# Fitting a nanobody to a helical site on a UPF0302 protein

The helical site on this UPF0302 domain-containing protein from Bacillota posed a mixed chemical problem. Leucines and a valine lay among acidic, basic and neutral polar groups, so a binder had to cover greasy surface without stranding nearby charges away from water.

Target sequence: MYTTEYVVRQFSKTPLKHRMSRYLLEKILKDEDLLQRIEFVAARDHLPNTMLVAQTGYEGPGFELELGAVETEHITIVNDRLVKEKRKNCKMWIRDPVEAAEVLANFKGKLHVQFAFTGPIPHWYQEKVVTPKPESDSDLVPGFAAFIRDQIGLALLGITLKHEIDEALRTRNEELFREKAALYKQVCRSCFWQLS

Starting nanobody: EVQLVESGGGVVQPGGSLRLSCVASRIIRSFFAMAWYRQTPGNQRDWLATILGVHSTDYADSVKGRFTVSRDNAKNTVYLQMNSLRPEDTALYYCRDIISDYWGQGTLVTVSS

Modelled complex:
């Protein structure tokens, strides 16, 4: 079994989305007491004290620290209806790793850490995560597969939008035309393939 | 049956932050092109942000720099991070699957002292 220190050290050597995340990880590596209180998790949803550190190319935030999170049930009014929902409210919510390093220096609780990878998840991390490792059956590289899936989605959306723009012009629906044209421009900025 | 469920709304003071979530109760391939809107009483829904796939985002000028749309494919969830909230941001917030034209029921955000 790999140590927590080893896992943090190996992850700190990878490309990180937030430029100051490496600084934080190096601070954590010098704090042996905190290292003993770190548990790696696959998901942060139900946990009171969580930290996310992501690699370059990750879909979400590059860094996030949530301390003192409590799930509560709330009753809200939506279109004159009472709706129950669960909300996660945090005592502290920090997105700056430098600020987080200062907060963690005095933190004494258990910290649940999620490392978000944009490529294959290494064995030294998989063995430390509390939840069972999912089997990677046919994906070559998760980040590459997600990129290709996005490009296909953009191309398909572009084709659909071309037809909808033509229809909006035929029916002289100026508002629909503007909506679809704006979306088509976003597609064209993001798609590698020429759609015209 | 696909149902979009927004959550994360609530009461917050000016200058505060909230993160809204939008999750489909059943995930289909059309969960690719997602947008956030908001509505005040007596007005049409205002477009705020659109995310296509993972990396392609666009924002209305009124929220650019304060709001960030993102997604977590593992959770089939789209987020709207709202920072530097102002009283004029008080509204019912909706997510929309643009391709299927499905809308959620909305989550209420109130910004007041």
């Amino acid at each position: 079994m790999y140590t927590t220190e080893y896992v943090v050290r190996q992850f700190s050597k990878t490309p990180l989305k937030h430029r100051m995340s490496r600084y934080l990880l190096e601070k954590i590596l010098k704090d042996e007491d905190l290292l003993q209180r770190i548990e790696f998790v696959a998901a942060r949803d139900h946990l009171p004290n969580t930290m996310l550190v992501a690699q370059t190319g990750y879909e979400g935030p590059g860094f996030e620290l949530e301390l003192g999170a409590v799930e509560t049930e709330h009753i809200t009014i939506v279109n004159d209806r009472l709706v129950k929902e669960k909300r996660k409210n945090c005592k502290m919510w920090i997105r700056d790793p430098v600020e987080a390093a200062e907060v963690l220096a005095n933190f004494k609780g258990k910290l649940h850490v999620q490392f978000a990878f944009t490529g294959p998840i290494p064995h030294w991390y998989q063995e430390k995560v509390v939840t069972p490792k999912p089997e990677s059956d046919s994906d070559l590289v998760p980040g590459f597969a997600a990129f290709i899936r996005d490009q296909i989605g953009l191309a398909l959306l572009g084709i659909t939008l071309k037809h909808e723009i033509d229809e909006a012009l035929r029916t002289r629906n100026e508002e629909l035309f503007r909506e679809k044209a704006a979306l088509y421009k976003q597609v064209c900025r993001s798609c590698f393939w020429q759609l015209s | 049956e696909v149902q979009l469920v927004e959550s994360g709304g609530g009461v917050v003071q000016p200058g505060g932050s909230l993160r809204l979530s939008c999750v489909a109760s059943r995930i289909i391939r059309s969960f690719f092109a997602m947008a956030w809107y908001r509505q005040t009483p007596g007005n049409q829904r205002d477009w705020l942000a659109t995310i296509l796939g993972v990396h392609s985002t666009d924002y209305a000028d009124s929220v650019k720099g304060r709001f960030t749309v993102s997604r977590d494919n593992a959770k089939n969830t789209v987020y709207l991070q709202m920072n530097s909230l102002r009283p004029e941001d008080t509204a019912l917030y909706y997510c929309r699957d643009i391709i299927s034209d499905y809308w959620g029921q909305g989550t209420l955000v109130t910004v007041s002292s």

Numbering is sequential along each chain, rather than by an antibody scheme. The structures and binding effects here were computed and would need confirming by experiment.

Initially, the binder's CDR1 loop lay against target D150, G153 and L154, CDR2 reached from D150 to S190, and CDR3 met L157, E179 and L183. Each trial mutated the reference, meaning the best design so far, and its mutations were kept only if it improved on that design.

## The loops facing target D150, L183 and Q186

Trial 1 changed F to G at position 32 and V to Y at position 54, and predicted affinity fell sharply. Binder F32 had covered target D150, G153 and L154, while the V54 backbone had hydrogen-bonded to D150. No reliable pose emerged, so removing one ring or adding the other could have been responsible.

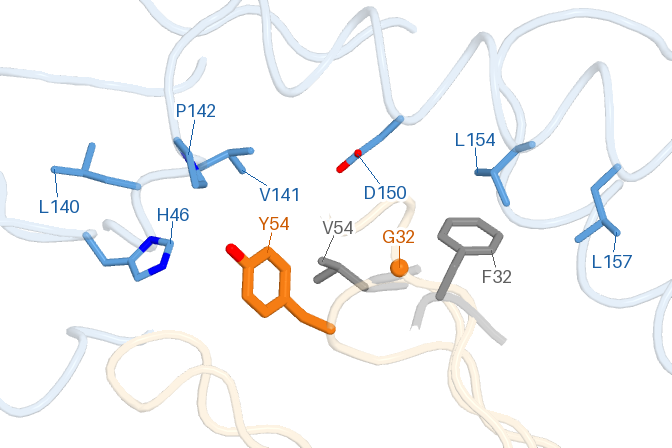
F to G at position 32 and V to Y at position 54 near target D150, L154 and L157, with old side chains gray, new ones orange and target residues blue. These views use one predicted model apiece and draw its polar contacts as dashes; the text goes by what most predictions agree on, which may be fewer bonds.

Trial 2, G to F at position 53 and I to E at position 98, was inferior by the score. Binder G53 had grazed target D150, and I98 had rested on L183. The variant's placement was uncertain, but a carboxylate beside leucine may have been costly to strip of water.

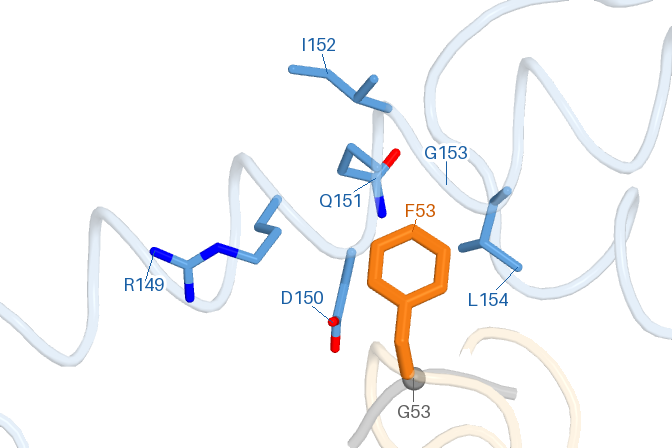
G to F at position 53, laid onto the earlier pose near target R149 through L154.

In trial 3, S to D at position 56 and D to N at position 101 had a strongly negative predicted effect. Binder S56 had hydrogen-bonded to target Q186 and S190, whereas D101 in CDR3 had no regular partner. Without a dependable pose, the contacts offered no explanation.

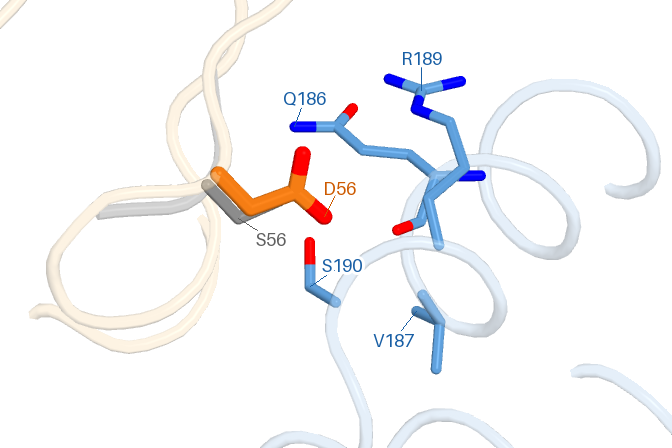
S to D at position 56, laid onto the earlier pose near target Q186, R189 and S190.

Trial 4 changed F to P at position 31 and I to Q at position 98. Predicted affinity rose, making this the reference. Neither residue at binder position 31 held a lasting contact, and Q98 still leaned on target L183. As the binder shifted, its F32 traded target D150 for L157, and its H55 gained a backbone hydrogen bond to D150. Proline may have reshaped CDR1, but neither mutation was tested alone.

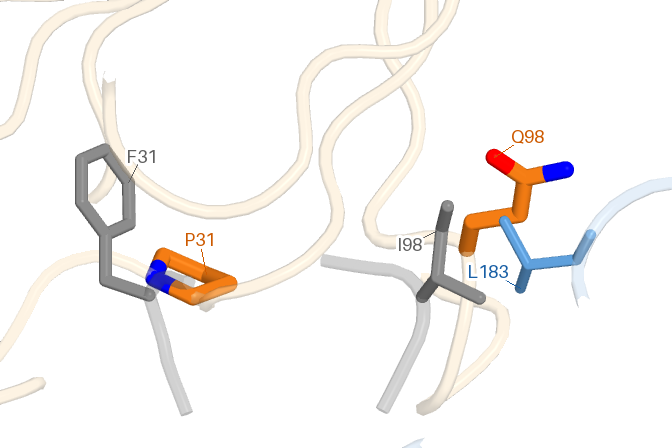
F to P at position 31 and I to Q at position 98, with target L183.

## CDR2 and the helix carrying target Q186

Trial 5, G to I at position 53 and S to D at position 56, was superior by the score and became the reference. Binder I53 packed against target D150. D56 kept serine's hydrogen bonds and added packing and a salt bridge with target R189, which also gained a backbone hydrogen bond from binder T57. The binder's V54 reached target L154, while its L52 left L154, L157 and L183. The contrast with trial 3 suggested that aspartate's value depended on the accompanying mutations.

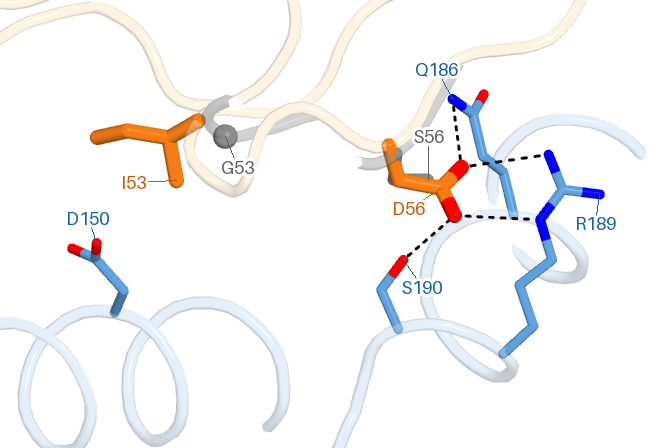
G to I at position 53 and S to D at position 56 near target D150, Q186 and R189, overlaid in the new pose.

With T to I at position 50 and D to S at position 56, predicted affinity fell steeply in trial 6. Binder T50 had packed and hydrogen-bonded against target Q186, which I50 only brushed. S56 still bonded to Q186 and S190, but the salt bridge and the T57 bond to target R189 disappeared, probably loosening CDR2.

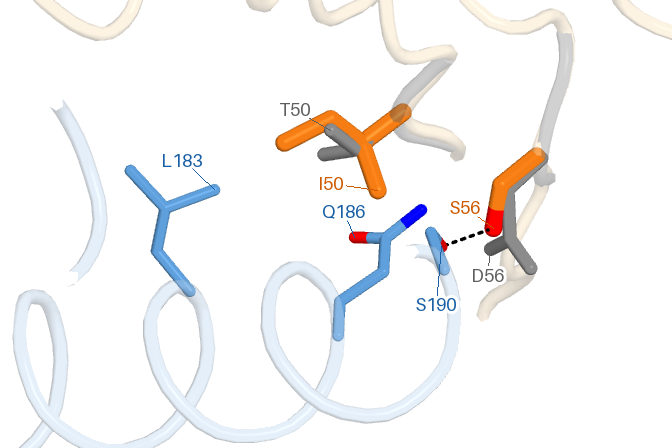
T to I at position 50 and D to S at position 56 near target L183, Q186 and S190, overlaid in the new pose.

Trial 7 paired D to V at position 56 with I to L at position 99 and was far inferior by the score. It could not be placed reliably. Valine cannot replace aspartate's salt bridge to target R189, and leucine may have fitted target L157 differently.

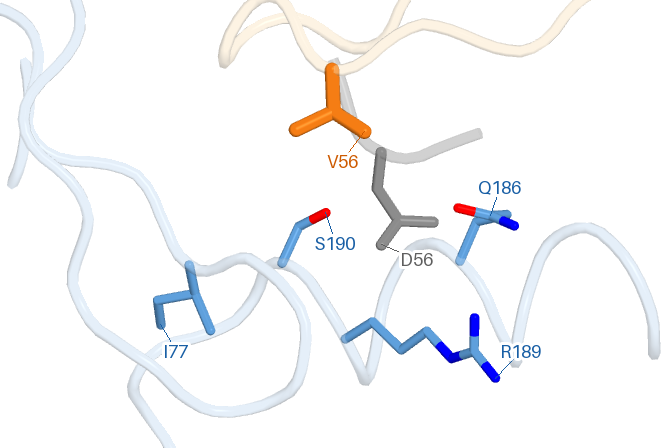
D to V at position 56, with target Q186, R189 and S190.

## The target's G153 and L157 patch and its surroundings

Trial 8 changed F to L at position 32 and I to V at position 99. The predicted effect was positive, and both entered the reference. Binder F32 had by then packed only against target G153. In a shifted pose, L32 reached both G153 and L157, while V99 retained L157. The smaller hydrophobic pair may have nested better around that leucine.

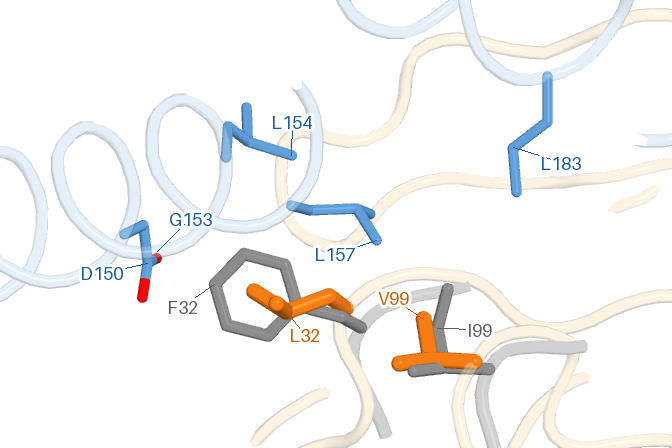
F to L at position 32 and I to V at position 99, with target G153, L154 and L157.

In trial 9, L to N at position 32 and D to E at position 56 made predicted affinity fall markedly. Polar N32 scarcely reached target G153 and L157. Binder E56 preserved the salt bridge to target R189, but T57 lost its bond there, perhaps because the longer acid displaced the backbone.

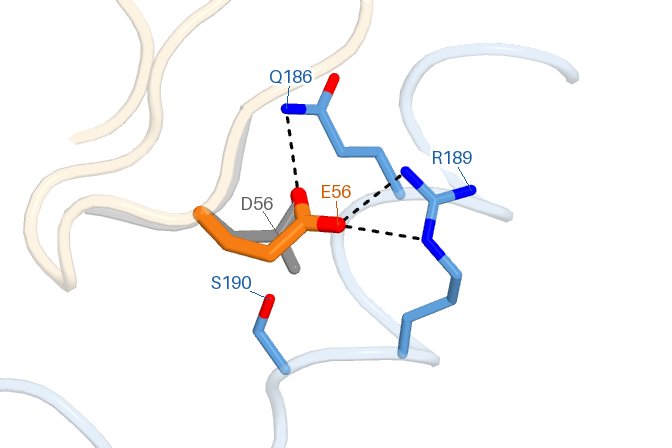
D to E at position 56 near target Q186, R189 and S190, overlaid in the new pose.

Trial 10, L to D at position 32 and Q to R at position 98, had a strongly negative predicted effect. No trustworthy pose resulted. Both mutations put charges where the binder had met nonpolar surface, at target G153, L157 and L183, a plausible mismatch.

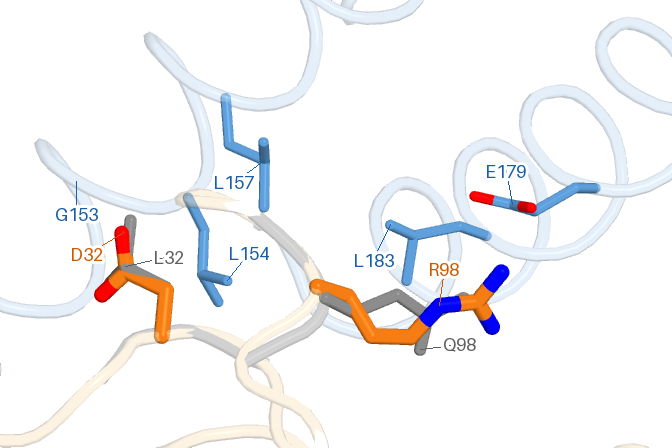
L to D at position 32 and Q to R at position 98, laid onto the earlier pose near target G153, L157 and L183.

## Around target L183 and across to D150

Trial 11 combined T to F at position 57 with Q to Y at position 98 and was inferior by the score. Binder F57 kept the backbone bond to target R189, and Y98 touched E179 as well as L183. However, binder V99 lost target L157, suggesting that added bulk cost packing elsewhere.

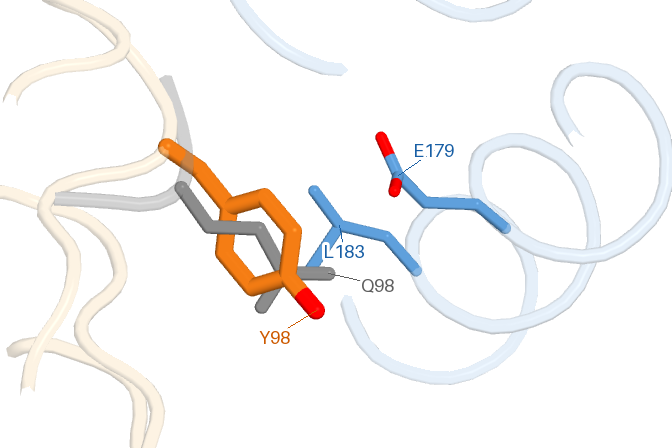
Q to Y at position 98 near target E179 and L183, overlaid in the new pose.

After T to L at position 50 and D to S at position 56 in trial 12, predicted affinity fell. Binder L50 lay against target L183 and Q186, but both mutated positions lost their hydrogen bonds to Q186, and the links to R189 vanished. Extra greasy contact apparently did not compensate.

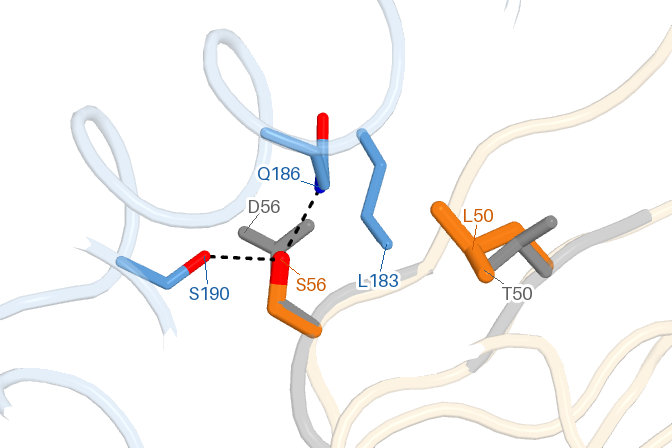
T to L at position 50 and D to S at position 56 near target L183, Q186 and S190, overlaid in the new pose.

Trial 13, L to S at position 32 and I to L at position 53, was far inferior by the score. Binder L53 still met target D150, but S32 lost G153 and only skimmed L157. Reduced hydrophobic cover probably outweighed the packing gained elsewhere.

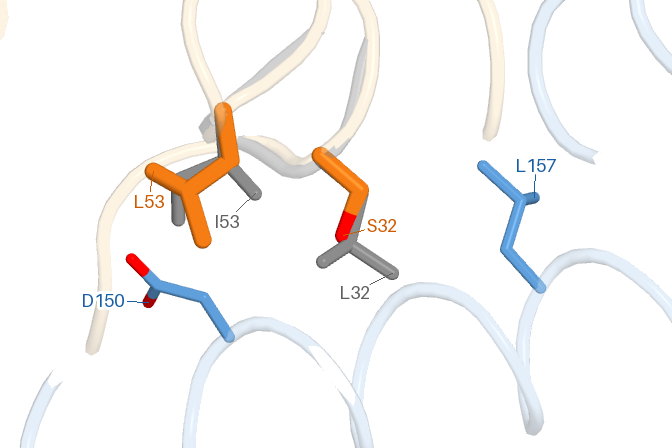
L to S at position 32 and I to L at position 53 near target D150 and L157, overlaid in the new pose.

## The target's charged residues and their neighbors

Trial 14 changed D to N at position 56 and Q to L at position 98, with a negative predicted effect. Binder L98 retained target L183, and N56 kept the hydrogen bonds to Q186 and S190. The salt bridge and the T57 bond to target R189 were lost, pointing to a role for aspartate's charge.

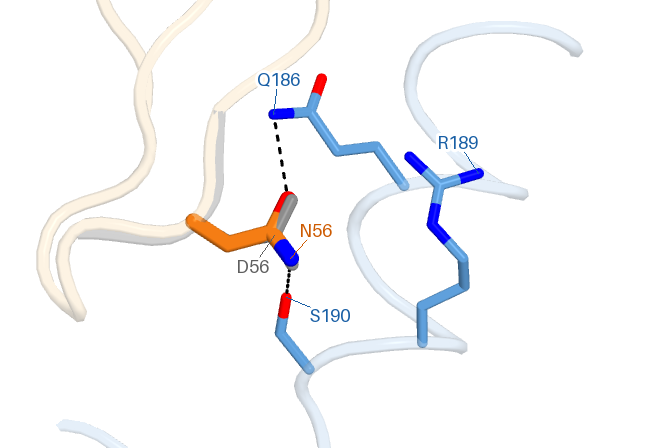
D to N at position 56 near target Q186, R189 and S190, overlaid in the new pose.

Trial 15 introduced L to Y at position 52 and I to D at position 53, and predicted affinity fell sharply. The pose was unresolved. Tyrosine may have crowded target Q186 and V187, where leucine had fitted, while aspartate may have repelled target D150.

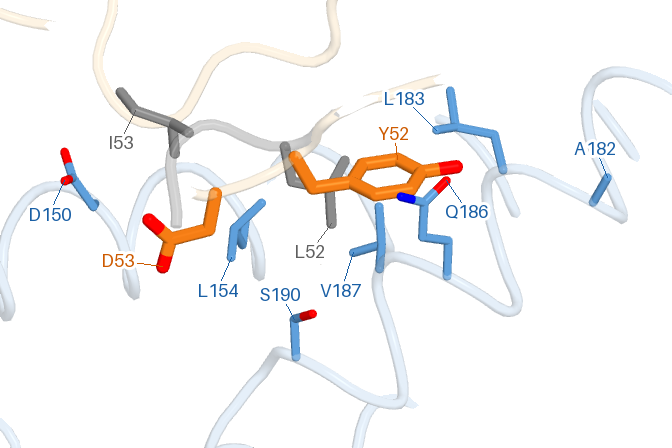
L to Y at position 52 and I to D at position 53, laid onto the earlier pose near target D150, Q186 and V187.

Trial 16, R to W at position 29 and R to K at position 96, was inferior by the score. In CDR1, W29 packed against target R149, which arginine had only grazed, and in CDR3, K96 kept the salt bridge to E179. Binder Y37 and D101 gained polar links to target E179 and K180, respectively, so the contacts did not explain the decline.

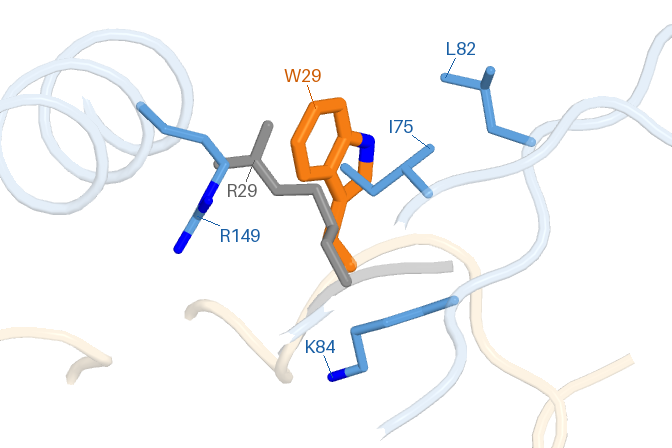
R to W at position 29 near target K84 and R149, overlaid in the new pose.

When trial 17 changed L to I at position 32 and D to W at position 56, predicted affinity fell steeply. Binder L32 had covered target G153 and L157, and D56 had bonded to Q186, R189 and S190. The variant's placement was in doubt, but a bulky, uncharged tryptophan probably disrupted that polar network, and isoleucine's branching may have suited L157 less well.

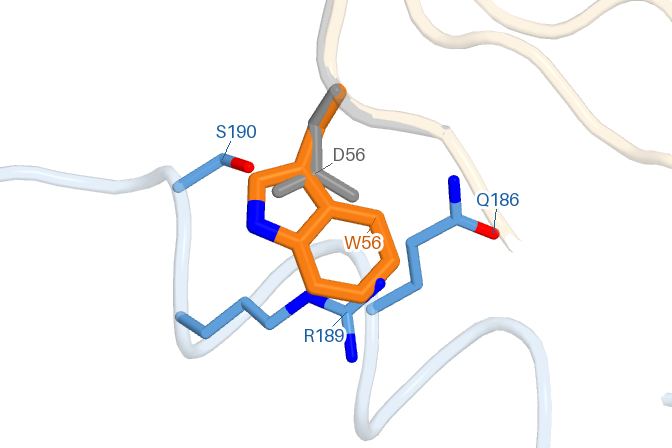
D to W at position 56, laid onto the earlier pose near target Q186, R189 and S190.

In trial 18, T to R at position 57 and D to F at position 58 had a strongly negative predicted effect. Binder F58 pressed closer to target Q186, but T50 and D56 lost their backbone bonds to it. Binder R57 also lost target R189, possibly through repulsion between like charges.

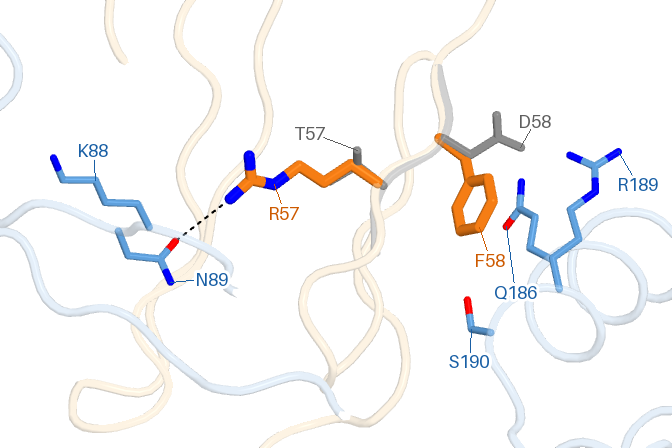
T to R at position 57 and D to F at position 58 near target Q186, R189 and S190, overlaid in the new pose.

## The whole interface

The best design came from trial 8 and was far superior to the start by the score. It carried P31, L32, I53, D56, Q98 and V99, and its interface was predicted with confidence.

Final nanobody: EVQLVESGGGVVQPGGSLRLSCVASRIIRSPLAMAWYRQTPGNQRDWLATILIVHDTDYADSVKGRFTVSRDNAKNTVYLQMNSLRPEDTALYYCRDQVSDYWGQGTLVTVSS

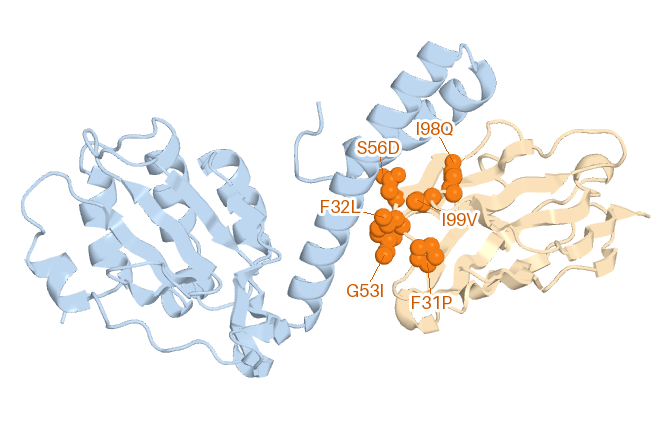
The final complex, with the target pale blue, the binder pale orange and side chains that differ from the start as orange spheres.

Because mutations came in pairs, preferences at single positions remain inferences. The predictions favored a polar CDR2 anchor, with binder T50 bonded to target Q186, the T57 backbone bonded to R189, and a short acid at position 56 linking Q186, R189 and S190.

Around that anchor, they favored aliphatic side chains: binder L32 and V99 at target L157, L52 at V187, I53 at D150 and V54 at L154. Binder Q98 covered target L183, and R96 paired with E179. The predictions argued against polar or charged residues at position 32, replacing D56 once its network had formed, and adding aromatic bulk to CDR2.